# Side-chain changes in a minibinder against a bacterial helix-turn-helix domain protein

The target is a helix-turn-helix domain protein from bacteria.

Target sequence: MLNEALRLMRVFHDMKQKELAEKLGISKSHLSEIESGKKVPTLALLNRYSEVFGIPVSSIMFFSENLNSGVKIEKARTFVSSKILALMKFIAERSGHTHAE

Starting binder sequence: SNPYDNAGIGQRILNRLIREVNRLMAASPYISEEDKRLGRRTNALARRNGERDPAVRRRAIEFLREIAIVFRALAQ

Computed backbone of the complex, before any changes:
Amino acid sequence: MLNEALRLMRVFHDMKQKELAEKLGISKSHLSEIESGKKVPTLALLNRYSEVFGIPVSSIMFFSENLNSGVKIEKARTFVSSKILALMKFIAERSGHTHAE
Amino acid sequence: SNPYDNAGIGQRILNRLIREVNRLMAASPYISEEDKRLGRRTNALARRNGERDPAVRRRAIEFLREIAIVFRALAQ
């Protein structure tokens, strides 16, 4: 499932495999093998994914591990709801700050 | 002159990401209508406040990217 999570990250951002491979510093064929599940990415490569996409490695691993079960589907729903609420809270706190110089 | 009304590349990324997340939420069988409404409202606030506040824009991009990955993974 890690390969599927990584593929979806690229597809969502409208990147071709060649484009992402260049940003990650790997060959297009290496990226293709990662996305098909033929090769497992190193932690160093996952950190580069995190930098390119602005998504923590822990979130990438959470979804790769949790997507194929009804219990894990409920955890993923809760994660989405919590991120929406956290963003709303962050915006409200920034808008409500009265002590900016 | 022709002043640029939107923020630069960052706001364009945010606006595109908001449209994609709204579309993913609307299509999802796993999200209640109430949560879809909350998400749309939050995204509208992020768009407006992101135009004025780069910190809001950056944080919104981060959170919306995480959300989009989850929706894509759940669709399978």

All structures and binding outcomes described here are predicted by a model, and none has been measured.

## Helices 2 and 3 against the target's nonpolar surface

The first variant makes the change Ala46→Gln in binder helix 2 and is less likely to bind, by the model, than the starting design. Ala46 only grazes target Leu87 and Ile91, and with glutamine there the model cannot place the binder reliably. A longer, polar side chain probably fits poorly beside these hydrocarbon groups. The starting design remains the parent, the best design so far and the basis of the next variant.

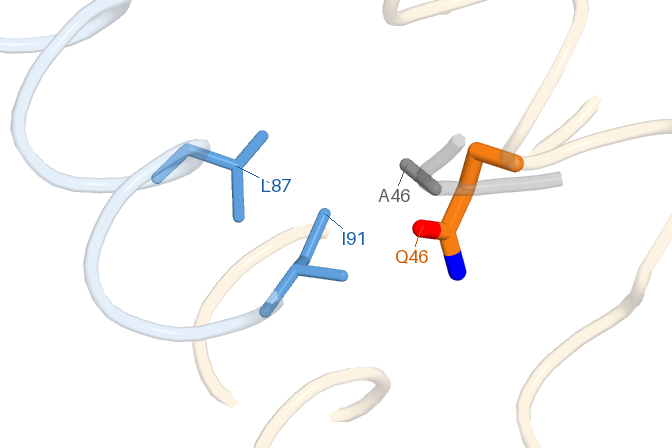
Binder Ala46→Gln beside target Leu87 and Ile91, with the old side chain in gray, the new one in orange and target residues in blue. These views use one predicted model apiece and draw its polar contacts as dashes; only those that persist from model to model count as bonds in the text.

Pairing Leu24→Ile in binder helix 1 with Ala55→Gly in helix 3 gives what is expected to be a weaker binder, and neither change is kept. In the parent, Leu24 has no consistent contact with the target, while Ala55 brushes target Phe90 and Arg94. The variant has no dependable predicted complex. Glycine may loosen helix 3, or isoleucine may disturb the binder's own packing, but the two effects cannot be separated.

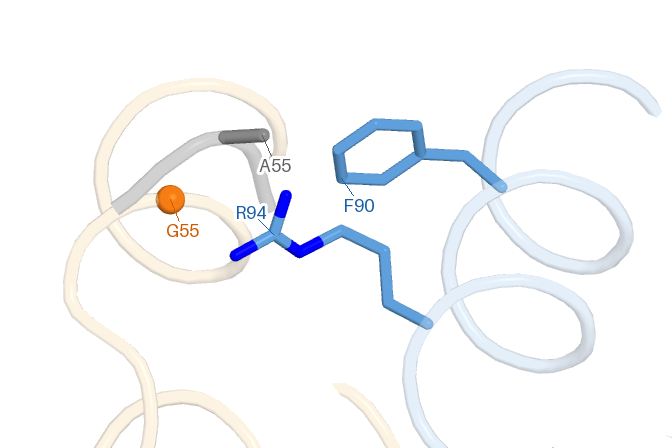
Binder Ala55→Gly near target Phe90 and Arg94.

With Leu74→Phe, near the end of binder helix 3, the model finds the design less likely to bind, so leucine stays. Leu74 rests against target Ala76, whereas the variant's position on the target is uncertain. The space beside that alanine may suit a branched aliphatic side chain better than a broad, rigid ring.

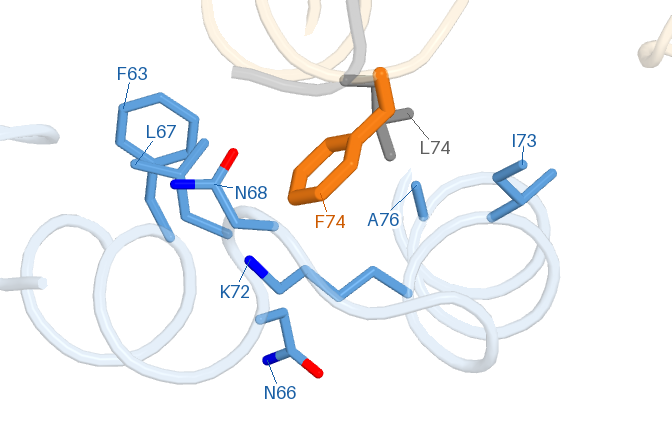
Binder Leu74→Phe among target residues including Phe63, Leu67, Ile73 and Ala76.

The variant carrying Leu38→His in binder helix 2 is expected to be a weaker binder and is set aside. Leu38 lies against a wholly nonpolar patch of the target, formed by Ile84, Leu85 and Met88. No reliable complex emerges with histidine, plausibly because its ring nitrogens would lose contact with water without finding hydrogen-bond partners among those side chains.

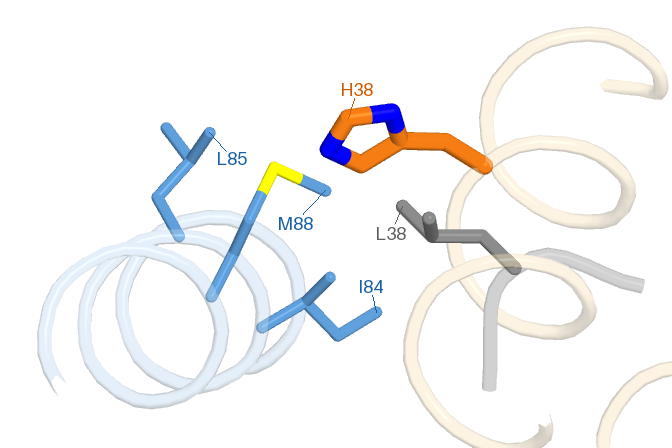
Binder Leu38→His facing target Ile84, Leu85 and Met88.

## Charged side chains on helices 1 and 3

Glu62→Ser and Arg65→Glu, made together in binder helix 3, leave the design less likely to bind, by the model. In the parent, Glu62 just reaches target Gly54. Binder Arg65 lies along target His13 and Ile55 and forms hydrogen bonds to His13 and the backbone of target Phe53. Glutamate cannot donate hydrogen bonds as arginine does, and it reverses the charge. Either change could explain why the model fails to settle on a complex, and both are dropped.

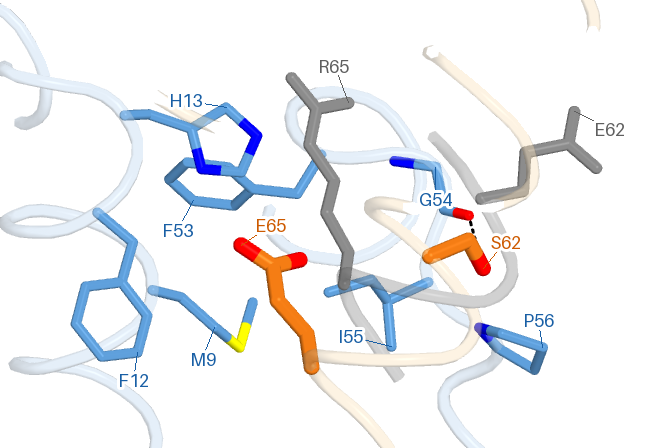
Binder Arg65→Glu and Glu62→Ser, with target residues including His13, Phe53, Gly54 and Ile55.

Glu66→Asp, also in binder helix 3, is expected to make a weaker binder. Glu66 leans on target Phe79 and forms a salt bridge with target Lys83, but the aspartate variant cannot be placed with confidence. Aspartate has the same charge and is one methylene group shorter, which suggests that the charge needs enough reach to be useful. Glutamate is retained.

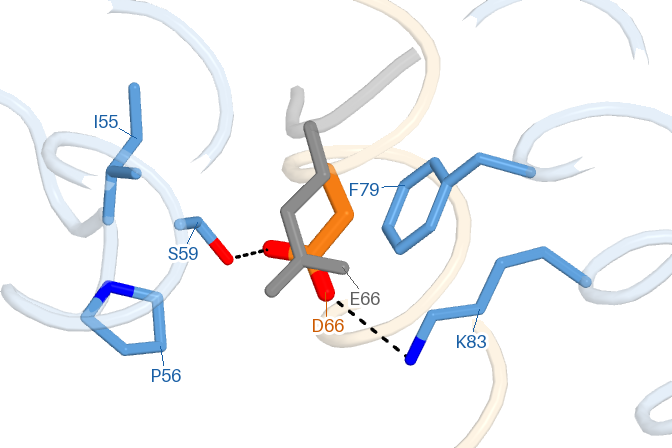
Binder Glu66→Asp with target Ile55, Pro56, Ser59, Phe79 and Lys83.

In binder helix 1, Glu20→His lowers the modelled likelihood of binding and is not adopted. Glu20 sits against target Phe12, a reminder that a charged residue also offers surface for packing. Histidine might seem a reasonable neighbor for an aromatic ring, yet the variant yields no trustworthy complex. The contacts do not explain this result.

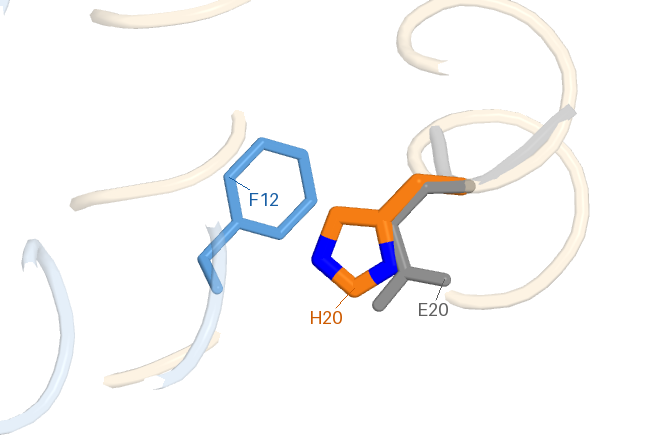
Binder Glu20→His next to target Phe12.

## The middle and tip of helix 3

The variant with Phe63→Ile, midway along binder helix 3, is more likely to bind, by the model, and becomes the parent. Phe63 meets target Lys83, Ala86 and Leu87, and isoleucine keeps the contacts with Lys83 and Leu87. Since no new partner appears, the benefit probably lies in fit: a smaller nonpolar side chain may let the binder and target helices sit together more comfortably.

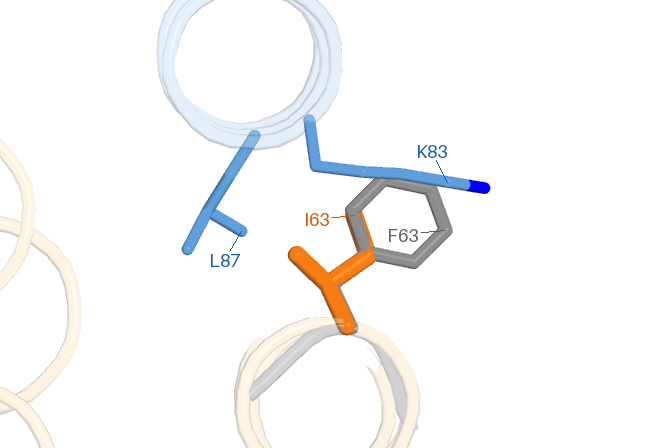
Binder Phe63→Ile against target Lys83 and Leu87.

Ala75→Gln, at the tip of binder helix 3, leaves the predicted likelihood of binding about the same. Ala75 makes glancing contact with target Phe62, and glutamine finds no lasting partner. Elsewhere, binder Glu66 gains contact with target Ile55 and binder Ile69 with target Met9, without evident benefit. Position 75 appears peripheral, and the parent keeps its alanine.

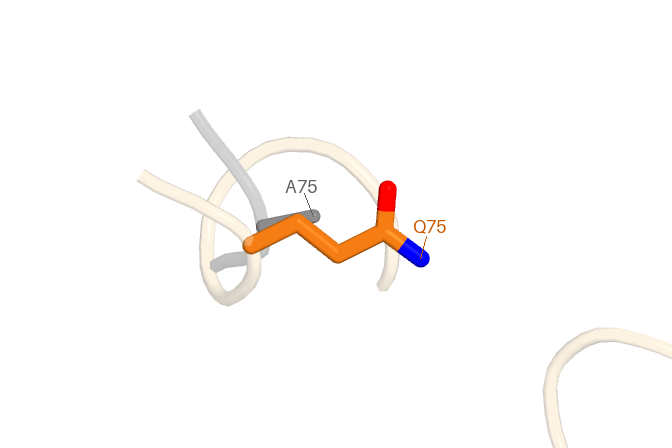
Binder Ala75→Gln, with no target residue near enough to be drawn.

## Along the target helix from Val80 to Ser95

A variant combining Asp53→Trp, in the loop before binder helix 3, with Gln76→Tyr, at the binder's C-terminus, is expected to be a much weaker binder. In the parent, Asp53 forms a salt bridge with target Arg94, while Gln76 only skims target Phe62. The model finds no convincing arrangement for the variant. Trading the charge pair for a bulky ring is a plausible cause, although the tyrosine may contribute. Both changes are discarded.

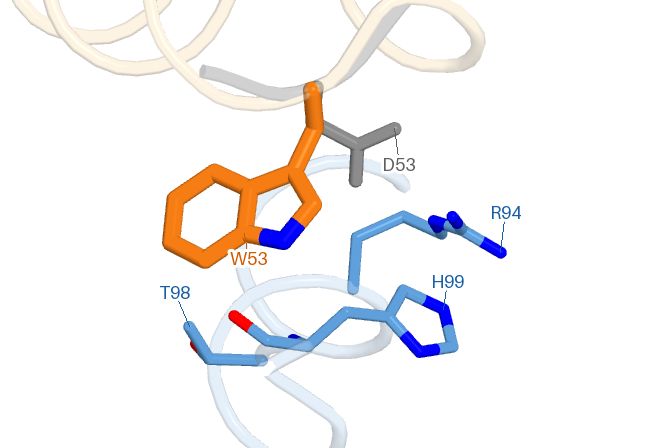
Binder Asp53→Trp near target Arg94, Thr98 and His99.

Leu38→Trp in binder helix 2 and Val56→Trp in helix 3 together make the design far less likely to bind, by the model, and the parent stands. Its Leu38 contacts target Ile84 and Met88, and its Val56 nestles among target Phe90, Ile91 and Arg94. With both tryptophans, no well-defined complex is predicted. Tryptophan is largely hydrophobic, but one or both sites probably lack room for it.

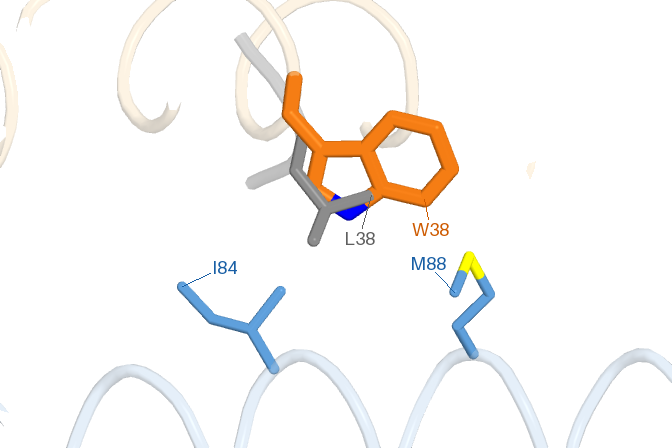
Binder Leu38→Trp beside target Ile84 and Met88.

With Asn49→Tyr in binder helix 2 and Phe71→Leu in helix 3, the design is expected to be a stronger binder, and both changes pass into the parent. Asn49 touches target Ile91 and hydrogen-bonds to target Ser95, whereas tyrosine lies against both without that bond. Phe71 presses on target Val80, which leucine only just reaches. The tyrosine ring may add useful surface, or the leucine may ease crowding, but this variant cannot assign the credit.

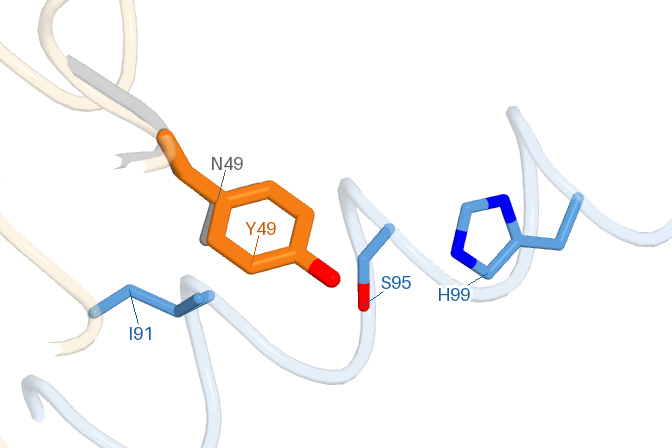
Binder Asn49→Tyr with target Ile91, Ser95 and His99.

## The binding face of helix 3 and its neighbors

Glu66→Leu in binder helix 3 makes binding less likely, by the model, and is not kept. In this parent, Glu66 lies against target Ile55, Pro56, Phe79 and Lys83, with a hydrogen bond to target Ser59 and a salt bridge to Lys83. Leucine preserves only the contacts with Ile55 and Phe79, and a new contact between binder Ala55 and target Arg94 does not compensate. Taken with the aspartate variant, this suggests that the site needs both glutamate's length and its carboxylate.

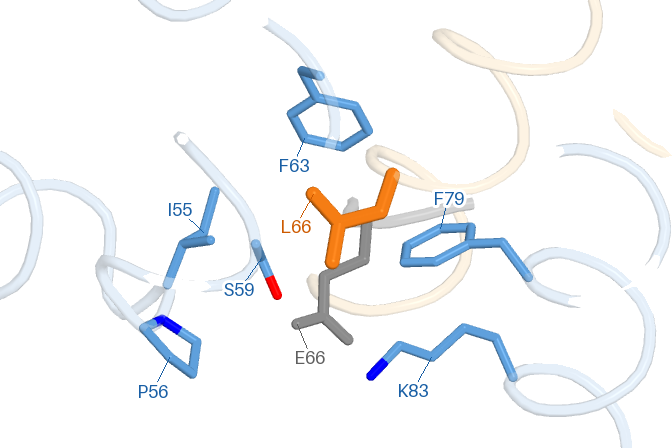
Binder Glu66→Leu surrounded by target Ile55, Pro56, Ser59, Phe63, Phe79 and Lys83.

The combination of Asn43→Phe in binder helix 2 and Ile63→Thr in helix 3 is expected to bind about as strongly as the parent, which is retained. Asn43 has no stable target partner, whereas phenylalanine reaches target Ile84 and Leu87. Threonine holds on to target Lys83 and Leu87 but loses Ala86, which Ile63 contacts in this parent. Binder Arg59 also gains contact with target Leu87. The changes may each be neutral, or they may offset one another.

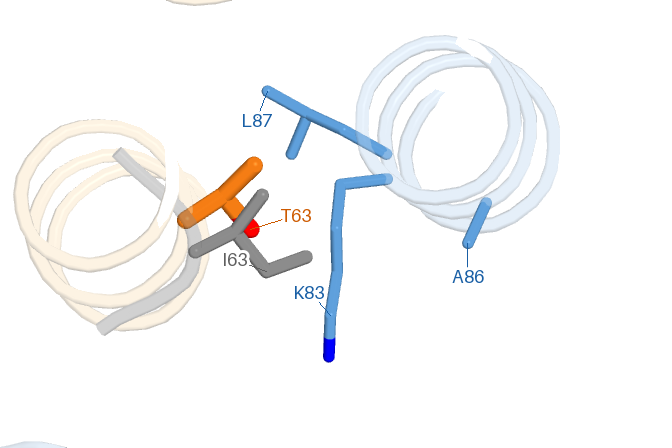
Binder Ile63→Thr alongside target Lys83, Ala86 and Leu87.

Val56→Ser, early in binder helix 3, gives a variant that is expected to be a far weaker binder, so valine stays. Here Val56 rests on target Arg94. Serine makes only faint contact with target Phe90 and Arg94, and the binder shifts on the target. Valine may act as a compact nonpolar spacer that sets the position of the helix. That reading also fits the earlier tryptophan variant, although a second change was present there.

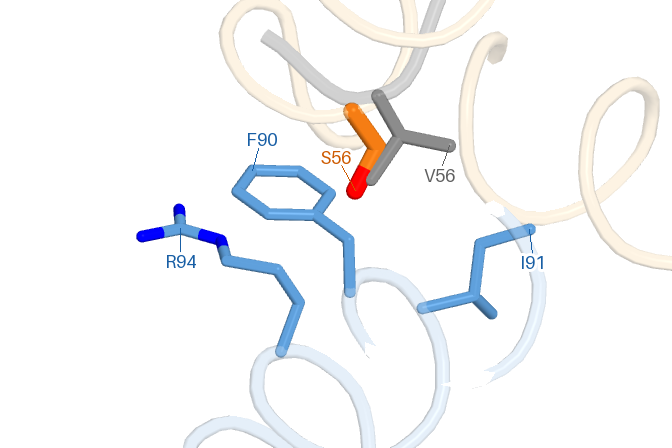
Binder Val56→Ser near target Phe90, Ile91 and Arg94.

## Around target His13 and Asp14

The variant with Arg65→Ser in binder helix 3 is far more likely to bind, by the model, and becomes the parent. In the preceding parent, Arg65 no longer makes the hydrogen bonds seen in the starting design and merely grazes target Phe53. Serine itself only brushes target Phe12, His13 and Ile55, but new contacts form elsewhere. Binder Tyr4 meets target His13, binder Ile13 meets target Asp14, and binder Arg16 forms a salt bridge with that aspartate.

A reasonable inference is that removing the long arginine lets the binder's N-terminal region approach the target. Glutamate, tried earlier alongside Glu62→Ser, is larger than serine and negatively charged, so it may not offer the same relief.

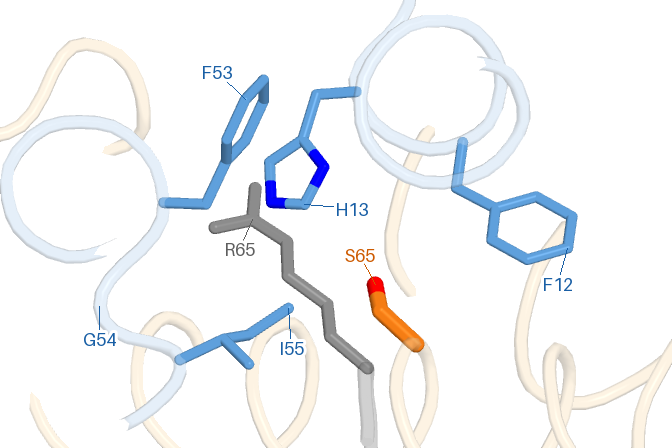
Binder Arg65→Ser with target Phe12, His13, Phe53, Gly54 and Ile55.

Ile13→Thr in binder helix 1, together with Tyr49→Ala in helix 2, leaves the design about as likely to bind, by the model, and neither change is carried forward. Ile13 lies against target His13 and Asp14, while threonine keeps the first contact and hydrogen-bonds to Asp14. Tyr49 covers target Ile91 and Ser95, whereas alanine scarcely reaches Ile91. Binder Ser65 also settles against target Phe12. These gains may balance the loss of the ring, or the tyrosine may matter little.

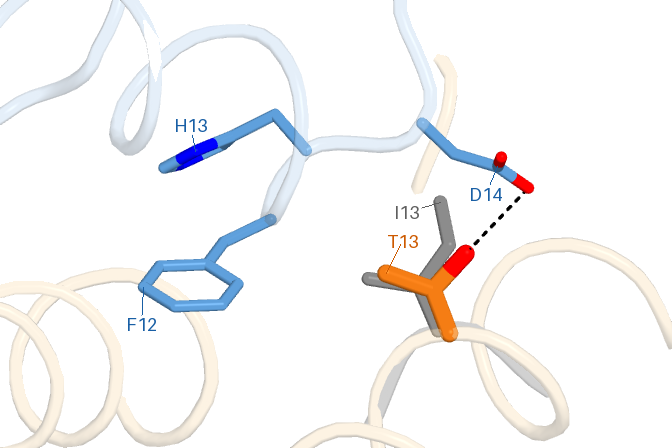
Binder Ile13→Thr beside target Phe12, His13 and Asp14.

## The interface as a whole

The best design overall carries Asn49→Tyr, Phe63→Ile, Arg65→Ser and Phe71→Leu. It is expected to be a much stronger binder than the starting design, and its interface is predicted with confidence.

Final binder sequence: SNPYDNAGIGQRILNRLIREVNRLMAASPYISEEDKRLGRRTNALARRYGERDPAVRRRAIEILSEIAIVLRALAQ

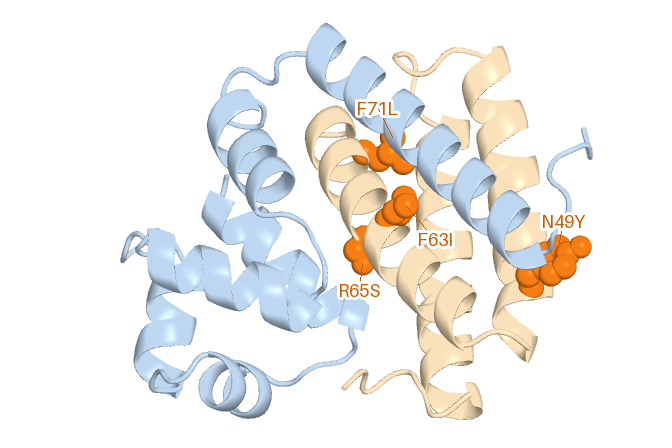
The whole final complex, with the target in pale blue, the binder in pale orange and the side chains that differ from the start as orange spheres.

The predictions favor a binder that covers the target's nonpolar surface from Ala76 to Ile91 mainly with medium-sized aliphatic side chains: leucine at binder positions 38 and 74, valine at 56 and isoleucine at 63. Binder Tyr49 and Leu71 are favored as a pair, though the tyrosine may be dispensable.

Among the binder's polar residues, the model prefers Glu66, which reaches target Lys83 and Ser59, and Asp53, which pairs with target Arg94. It also favors a small serine at binder position 65, apparently because this lets binder Tyr4, Ile13 and Arg16 engage target His13 and Asp14.

The changes to avoid, on these predictions, are histidine at binder position 20 or 38, glutamine at 46, serine at 56, phenylalanine at 63 or 74, and shortening Glu66 or removing its charge. Tryptophan at 38, 53 or 56, glycine at 55 and glutamate at 65 are also suspect, although each appears only alongside a second change.